The starting design is a helical minibinder of 93 residues that lays helices 1 and 4 against a polymerase nucleotidyl transferase domain-containing protein from Candidatus Magnetominusculus xianensis.

Target sequence: MATRSNTTSKELLLKIKELQPELKKRFSVRSIGLFGSTATGLSNEQSDVDILVELDEPTFDHYMELKFRLEEALGCDVDLVLKDTLKPRLKPIIEKEVRYG

Starting design: SKITLEDVQEIMNIIFREAQGFFYELDVDVKIIIEMIRKILKALAEEDEEAKKLLEELERVEKEGLSDKETIKKLFRILYRLEQHLKEKERQQ

Computed backbone of the complex, before any changes:
């Protein structure tokens, strides 16, 4: 049976949603979503997962520890992007793709 | 040592802010980030073996010829390992 990218995206979003209380408490996550090829269903199982976050306290420790926690939970490498660091030209493009957990 | 954990954390947050979110466009010269990290690691490596190992890792990253994005990811891991090392060292004091 082939694994569909949309099905994988839905499974990743479900895991992210289940994690959100922990992520908020430990890493100050305000919002978290998938974007890029994983969100659009174009990725394979080996691809890095693009995740967009807003943190109330965007420290290096929160960023790195959140990245590692997500990689552990999702079983894949995560490209973690802080929403507030997106260049203005890219922000509306990425926000059209993003699927929030 | 004269460089404290808090000094490293402050510099790490500066580097993080300058380099964060650059999957698509990088505003900072990666060479500048590398030199900031090199300065920290060199200062610590005189008396700290882990800092010496991390300095050698930094030099390997420089030689790999990676994209800026992949280089920044490796630099973040070096900084995190340094911070965790210094935290553990402080706990042993």
């Amino acid at each position: 049976m082939a694994t569909r990218s949309n099905t994988t995206s839905k499974e990743l979003l479900l895991k992210i949603k289940e994690l959100q209380p922990e992520l908020k408490k430990r890493f100050s996550v305000r919002s978290i979503g998938l974007f890029g090829s994983t969100a659009t269903g174009l990725s394979n199982e080996q691809s890095d997962v693009d995740i967009l976050v807003e943190l109330d306290e965007p420290t290096f420790d929160h960023y790195m520890e959140l990245k590692f926690r997500l990689e552990e939970a999702l079983g894949c490498d995560v490209d973690l992007v802080l929403k507030d660091t997106l260049k203005p030209r890219l922000k509306p493009i990425i926000e059209k793709e993003v699927r929030y957990g | 040592s004269k460089i404290t954990l808090e000094d490293v954390q402050e510099i790490m947050n500066i580097i993080f802010r300058e380099a964060q979110g650059f999957f698509y466009e990088l505003d900072v010269d990666v060479k500048i980030i590398i030199e900031m990290i090199r300065k920290i690691l060199k200062a610590l490596a005189e008396e700290d073996e882990e800092a010496k190992k991390l300095l050698e890792e930094l030099e390997r990253v420089e030689k790999e010829g990676l994209s800026d994005k992949e280089t920044i990811k490796k630099l973040f891991r070096i900084l995190y390992r340094l911070e965790q090392h210094l935290k553990e060292k402080e706990r042993q004091q």

All structures and binding effects described here come from prediction, not from laboratory measurement.

On binder helix 1, Met12 and Phe16 meet target Phe60, Gln20 and Phe23 lie along the target strand from Asp79 to Leu82, and Tyr24 reaches a hydrophobic patch at target Phe35, Leu90 and Ile94. On helix 4, Phe76 and Tyr80 cover the target helix bearing Phe60, Tyr63, Met64 and Phe68. Binder lysines on either side form salt bridges with target aspartates.

Each trial mutates the reference, meaning the best binder so far.

## Trial 1

Phe16 to Leu, Asp68 to Pro and Glu83 to Leu together are predicted to improve binding. Leu16 keeps target Phe60, Tyr63 and Leu82, giving up Thr59. On helix 4, Pro68 makes no lasting contact, while Leu83 replaces a negative charge beside target Asp61 with packing. Relieving that repulsion plausibly helps, though no mutation is tested alone. All three enter the reference.

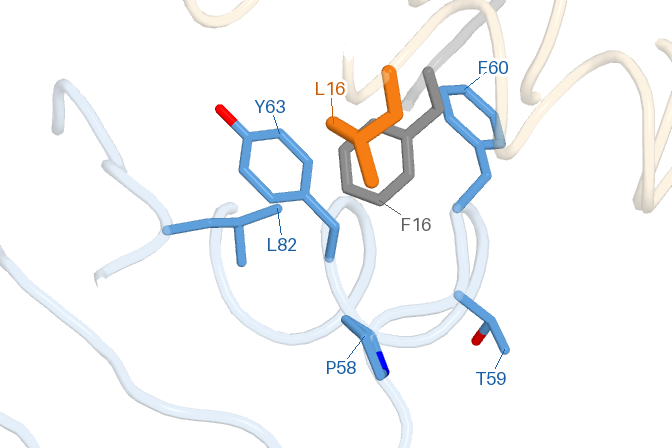
Phe16 to Leu beside target Phe60, Tyr63 and Leu82, with the old side chain gray, the new one orange and target residues blue. Dashes in these pictures mark polar contacts in a single prediction; the discussion ignores those that don't recur across predictions.

## Trial 2

With Phe23 to Leu, Tyr24 to Asn, Leu26 to Tyr and Tyr80 to Ala, predicted binding is reduced. Ala80 retains only target Phe68, and Asn24 loses target Val81 and Ile94, suggesting too little hydrophobic cover. Leu23 still meets target Val81, and loop residue Tyr26 target Lys87.

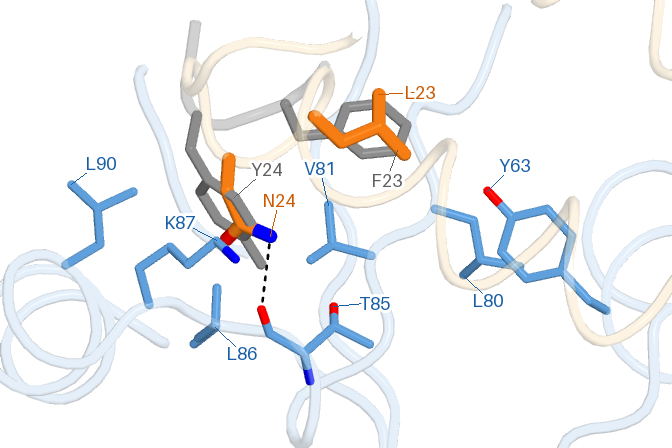
Tyr24 to Asn and Phe23 to Leu near target Val81, Leu86 and Leu90.

## Trial 3

Gln20 to Phe, Tyr24 to Lys, Phe76 to Trp and Arg77 to Asn come out behind in the prediction. The binder sits differently, with Phe20 against target Lys67, Trp76 reaching the backbone of target Pro58, and Lys24 and Asn77 disengaged. This rearrangement obscures each mutation's role.

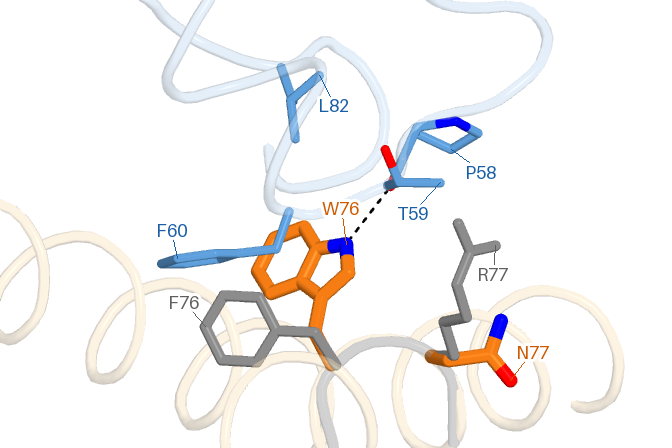
Phe76 to Trp and Arg77 to Asn, with the old binder laid onto the new pose, and target Pro58, Thr59, Phe60 and Leu82.

## Trial 4

Leu16 to Ala, Arg17 to Tyr, Phe23 to His and Arg77 to Asn are predicted to impair binding severely. Ala16 seems too short to reach target Tyr63 and Leu82. Tyr17 trades a salt bridge with target Asp84 for packing against Thr85, while His23 and Asn77 only graze the surface.

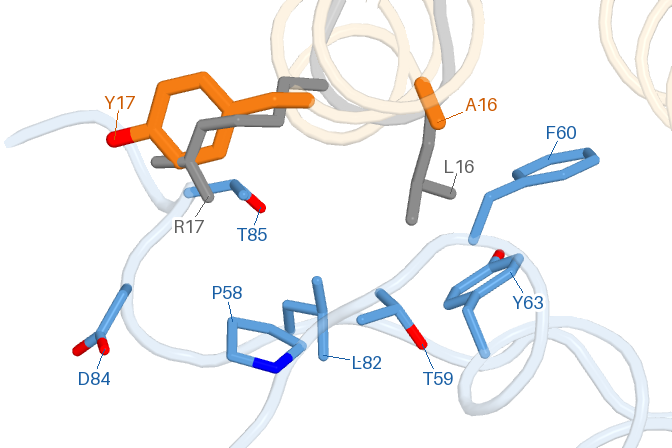
Leu16 to Ala and Arg17 to Tyr near target Phe60, Asp84 and Thr85.

## Trial 5

The modelled interface deteriorates sharply with Leu16 to Ile, Gln20 to Ser, Phe23 to Ala and Tyr80 to Glu. Ser20 preserves a hydrogen bond to the backbone of target Leu82, but Ile16 loses that residue and Ala23 disengages. Glu80 keeps only target Phe68, and its charge probably suits this largely nonpolar surface poorly.

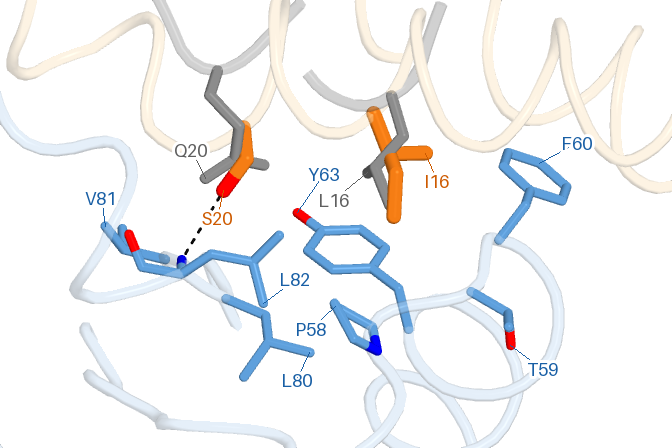
Gln20 to Ser and Leu16 to Ile beside target Phe60, Tyr63 and Leu82.

## Trial 6

Phe76 to Ile, Tyr80 to Asp and Leu83 to Ala, all on helix 4, are predicted to diminish binding greatly. They give up target Tyr63, Glu65 and Asp61, respectively. Each new side chain is smaller, so thinner packing along the target helix is a likely cause.

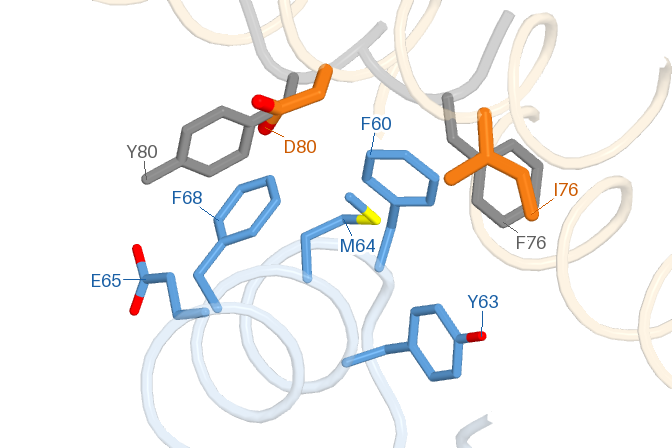
Tyr80 to Asp and Phe76 to Ile facing target Phe60, Tyr63 and Met64.

## Trial 7

Phe76 to Ile, Arg77 to Val and Gln84 to Arg come out far behind in the prediction. Ile76 again misses target Tyr63, Val77 leaves target Phe68, and Arg84 finds no stable partner. Binder Tyr80 is still present, so it apparently cannot sustain helix 4's contribution alone.

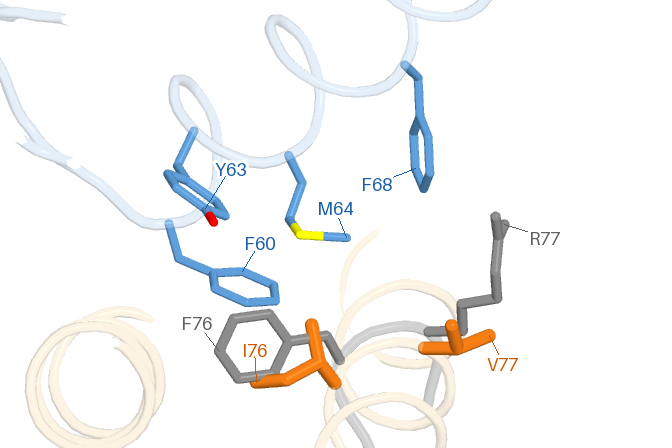
Phe76 to Ile and Arg77 to Val opposite target Tyr63, Met64 and Phe68.

## Trial 8

On helix 1, Met12 to Ile, Asn13 to Phe and Leu16 to Val leave predicted binding much reduced. Ile12 still meets target Phe60, but Phe13 loses the packing against target Thr59 and the hydrogen bond to Phe60's backbone, which its ring cannot supply. Val16, like alanine earlier, falls short of target Tyr63 and Leu82.

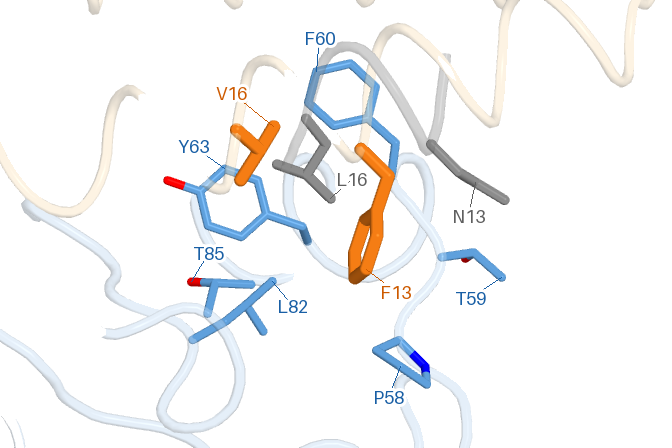
Leu16 to Val and Asn13 to Phe around target Pro58, Thr59 and Phe60.

## Trial 9

Phe23 to Trp, Tyr24 to Ile, Phe76 to Tyr and Leu79 to Phe are predicted to impair binding. Ile24 stays on the hydrophobic patch but cannot hydrogen-bond to target Thr85. Trp23 loses target Asp79, Phe79 merely brushes target Phe60, and Tyr76 keeps the same partners. The larger side chains gain no new ones.

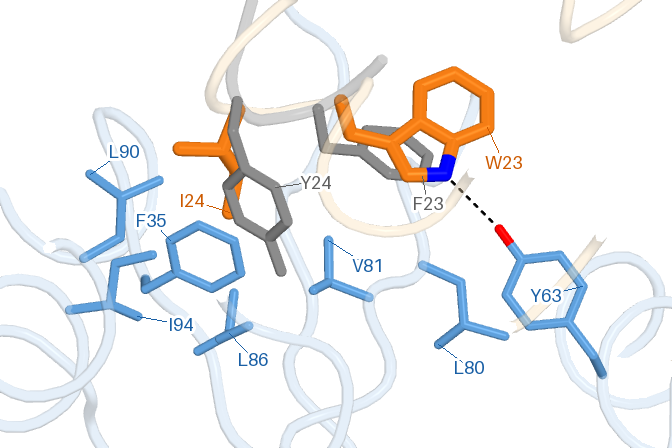
Tyr24 to Ile and Phe23 to Trp near target Phe35, Val81, Leu90 and Ile94.

## Trial 10

With Leu16 to Met, Phe76 to Leu, Arg77 to Val and Tyr80 to Phe, the modelled interface deteriorates. Met16 adds target Thr59, and Phe80 keeps tyrosine's partners. The likelier costs are Leu76, which loses target Phe60 and Tyr63, and perhaps Val77, which only skims the target helix.

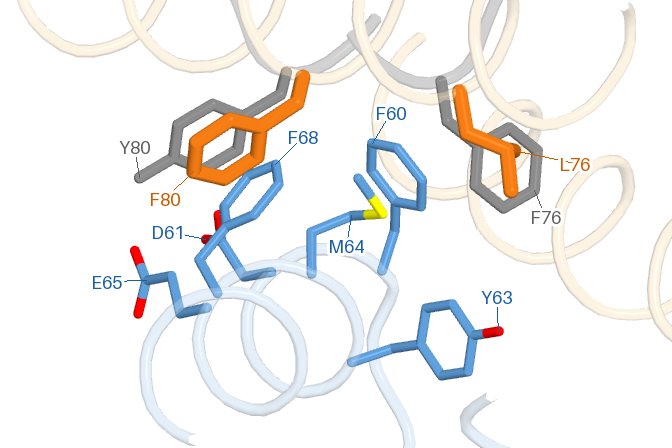
Tyr80 to Phe and Phe76 to Leu facing target Phe60, Tyr63 and Met64.

## Trial 11

Lys73 to Thr, Arg77 to Gln, Leu79 to Ile and Tyr80 to Phe are predicted to diminish binding sharply. The last three keep their packing partners, but short, neutral Thr73 loses the salt bridge to target Asp48. Binder Arg17 also loses its bridge, so weaker charge pairing may contribute.

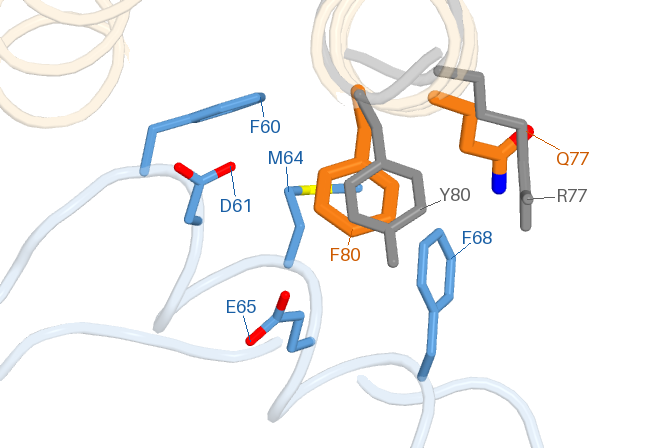
Tyr80 to Phe and Arg77 to Gln beside target Met64, Glu65 and Phe68.

## Trial 12

Arg77 to Thr, Tyr80 to His and Lys87 to His come out behind in the prediction. His80 hydrogen-bonds to target Glu65, but its smaller ring misses target Phe60. Thr77 disengages, and His87 replaces the salt bridge to target Asp61 with a hydrogen bond. The new polar contacts apparently fail to repay these losses.

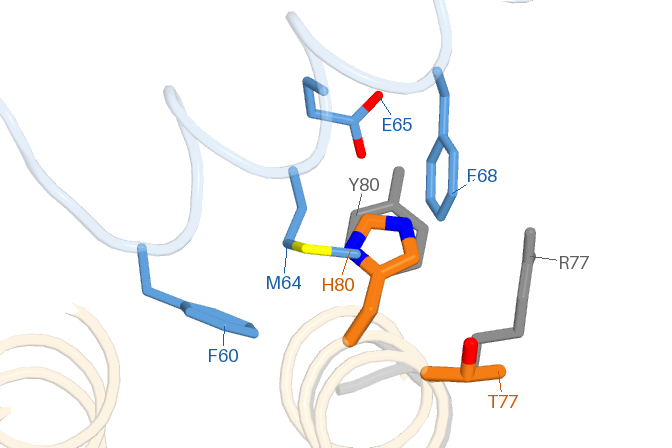
Tyr80 to His and Arg77 to Thr near target Phe60, Glu65 and Phe68.

## Trial 13

Predicted binding is greatly reduced by Leu16 to Ile, Phe23 to Met, Phe76 to Met and Tyr80 to Phe. Phe80 holds its contacts, but Ile16 loses target Leu82, Met23 scarcely reaches the strand, and Met76 keeps only target Met64. All the replacements are hydrophobic, which suggests that shape matters too.

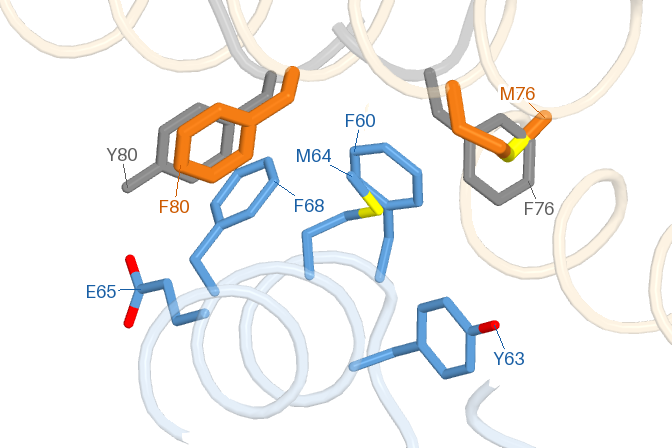
Tyr80 to Phe and Phe76 to Met opposite target Phe60, Tyr63 and Met64.

## Trial 14

Met12 to Ala, Leu79 to Ala and Lys87 to Arg are predicted to impair binding. Both alanines still touch target Phe60, and Arg87 keeps the bridge to target Asp61, so these contacts explain little. The smaller side chains may bury Phe60 less fully, and binder Asn13 and Arg17 lose contacts nearby.

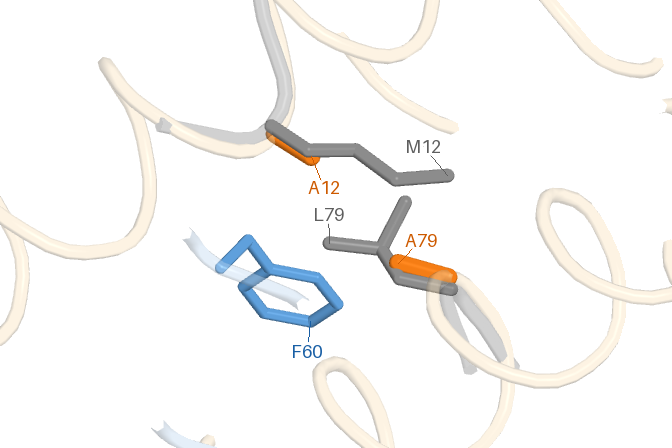
Met12 to Ala and Leu79 to Ala around target Phe60.

## Trial 15

The modelled interface deteriorates badly with Tyr24 to Thr, Lys69 to His and Tyr80 to Leu. Thr24 no longer reaches target Leu90 or Ile94, and Leu80 retains only target Met64. His69 exchanges salt bridges to target Asp48 and Asp79 for a hydrogen bond to the latter. Any of these separate losses could matter.

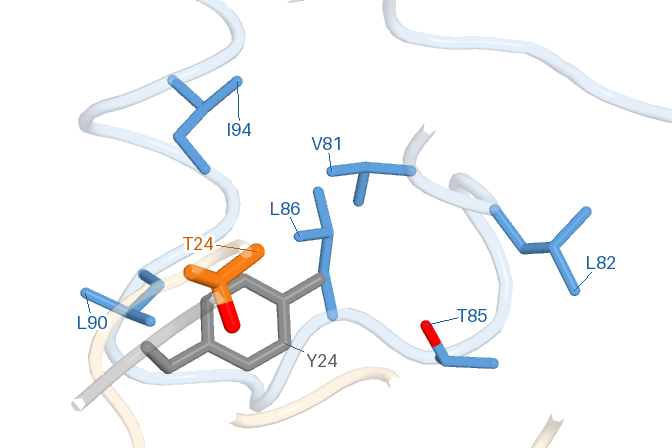
Tyr24 to Thr near target Val81, Leu86, Leu90 and Ile94.

## Trial 16

Phe76 to Trp, Arg77 to Leu and Leu83 to Ala come out far behind in the prediction. Trp76 and Leu77 keep their partners, while Ala83 releases target Asp61. Binder Phe23 and Tyr24 also lose strand contacts, perhaps because tryptophan's bulk disturbs the fit, but the size of the drop is not clearly explained.

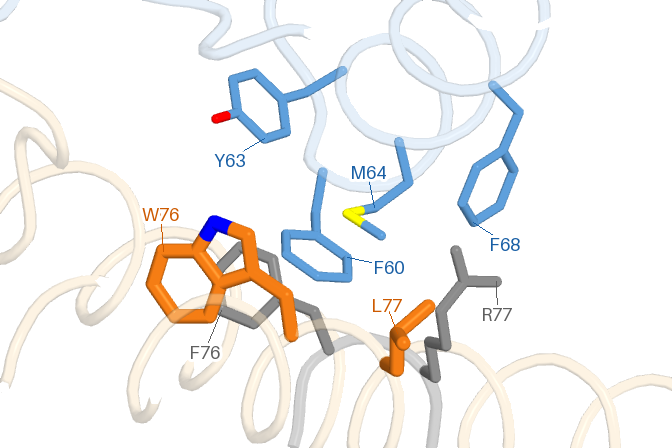
Phe76 to Trp and Arg77 to Leu beside target Phe60, Tyr63, Met64 and Phe68.

## Trial 17

Gln20 to Gly, Gly21 to Ser, Phe23 to Ala and Leu54 to Phe are predicted to boost binding. Where glutamine hydrogen-bonded to the backbone of target Leu82, Gly20 does so through its own backbone. Position 21, previously unengaged, now hydrogen-bonds to target Thr85 and rests against Leu86. Ala23 keeps target Asp79, and Phe54, on helix 3, has no lasting target contact.

Smaller residues at 20 and 23 may let helix 1 settle closer to the strand. Shrinking both does not rescue trial 5, however, so glycine itself or the surrounding residues probably matter. All four mutations enter the reference.

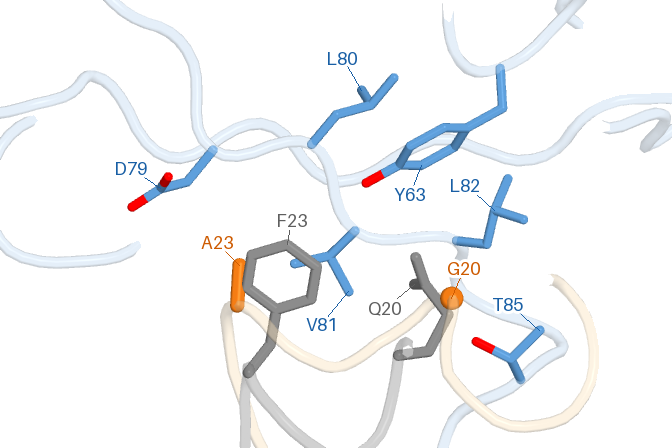
Gln20 to Gly and Phe23 to Ala along target Asp79, Val81 and Leu82.

## Trial 18

With Phe22 to Ala, Tyr24 to Val, Glu25 to Asn and Ile37 to Ala, predicted binding is essentially unchanged. Val24 loses target Leu86 and Leu90 but keeps Phe35, Val81 and Ile94, which may suffice here. Loop position 25 moves from target Leu90 to Lys87, while Ala22 and helix 2's Ala37 make no stable contact. The reference stays as it is.

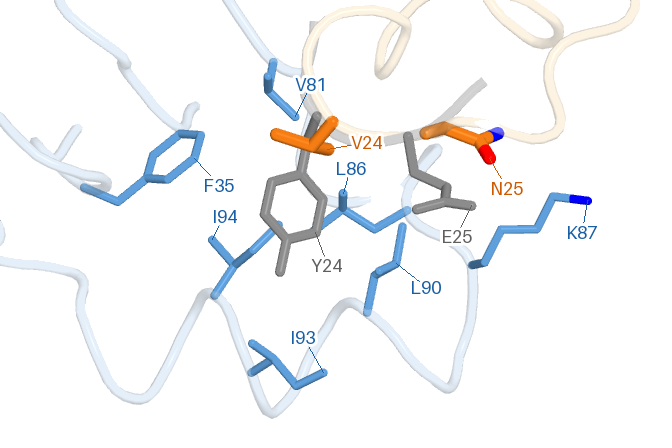
Tyr24 to Val and Glu25 to Asn near target Phe35, Val81, Lys87 and Ile94.

## The final design

The best design is that of trial 17, which also carries the mutations of trial 1. It comes out far ahead of the start in the prediction, with a confidently modelled interface.

Final sequence: SKITLEDVQEIMNIILREAGSFAYELDVDVKIIIEMIRKILKALAEEDEEAKKFLEELERVEKEGLSPKETIKKLFRILYRLLQHLKEKERQQ

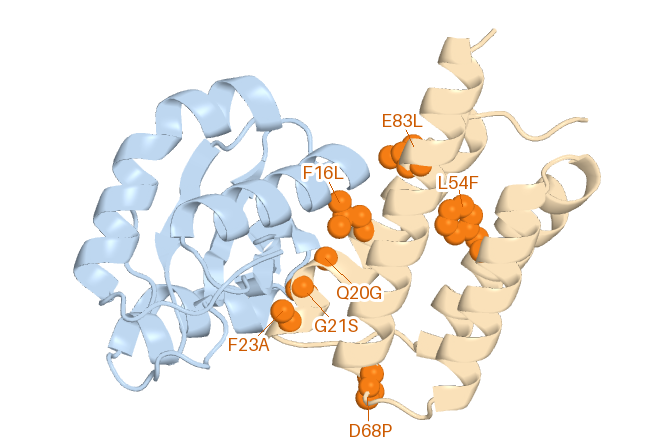
The final complex, with the target pale blue, the binder pale orange and side chains that differ from the start as orange spheres.

Because mutations always come in groups, preferences at single positions remain inferences. Against the target helix from Phe60 to Phe68, the predictions favor broad hydrophobic cover from binder Leu16, Phe76 and Tyr80, supported by Met12 and Leu79. Along the target strand and Thr85, they favor backbone hydrogen bonding through Gly20 and Ser21, with a small Ala23 alongside. Position 24 appears to need nonpolar surface reaching target Ile94, supplied by tyrosine or, in the final setting, valine.

At the edges, the favored binder pairs Lys69 and Lys73 with target Asp79 and Asp48, and places Lys87 and an uncharged Leu83 by target Asp61. The predictions argue against an acid or alanine at 83, short or beta-branched residues at 16, replacing the rings at 76 and 80, and giving up the lysine salt bridges.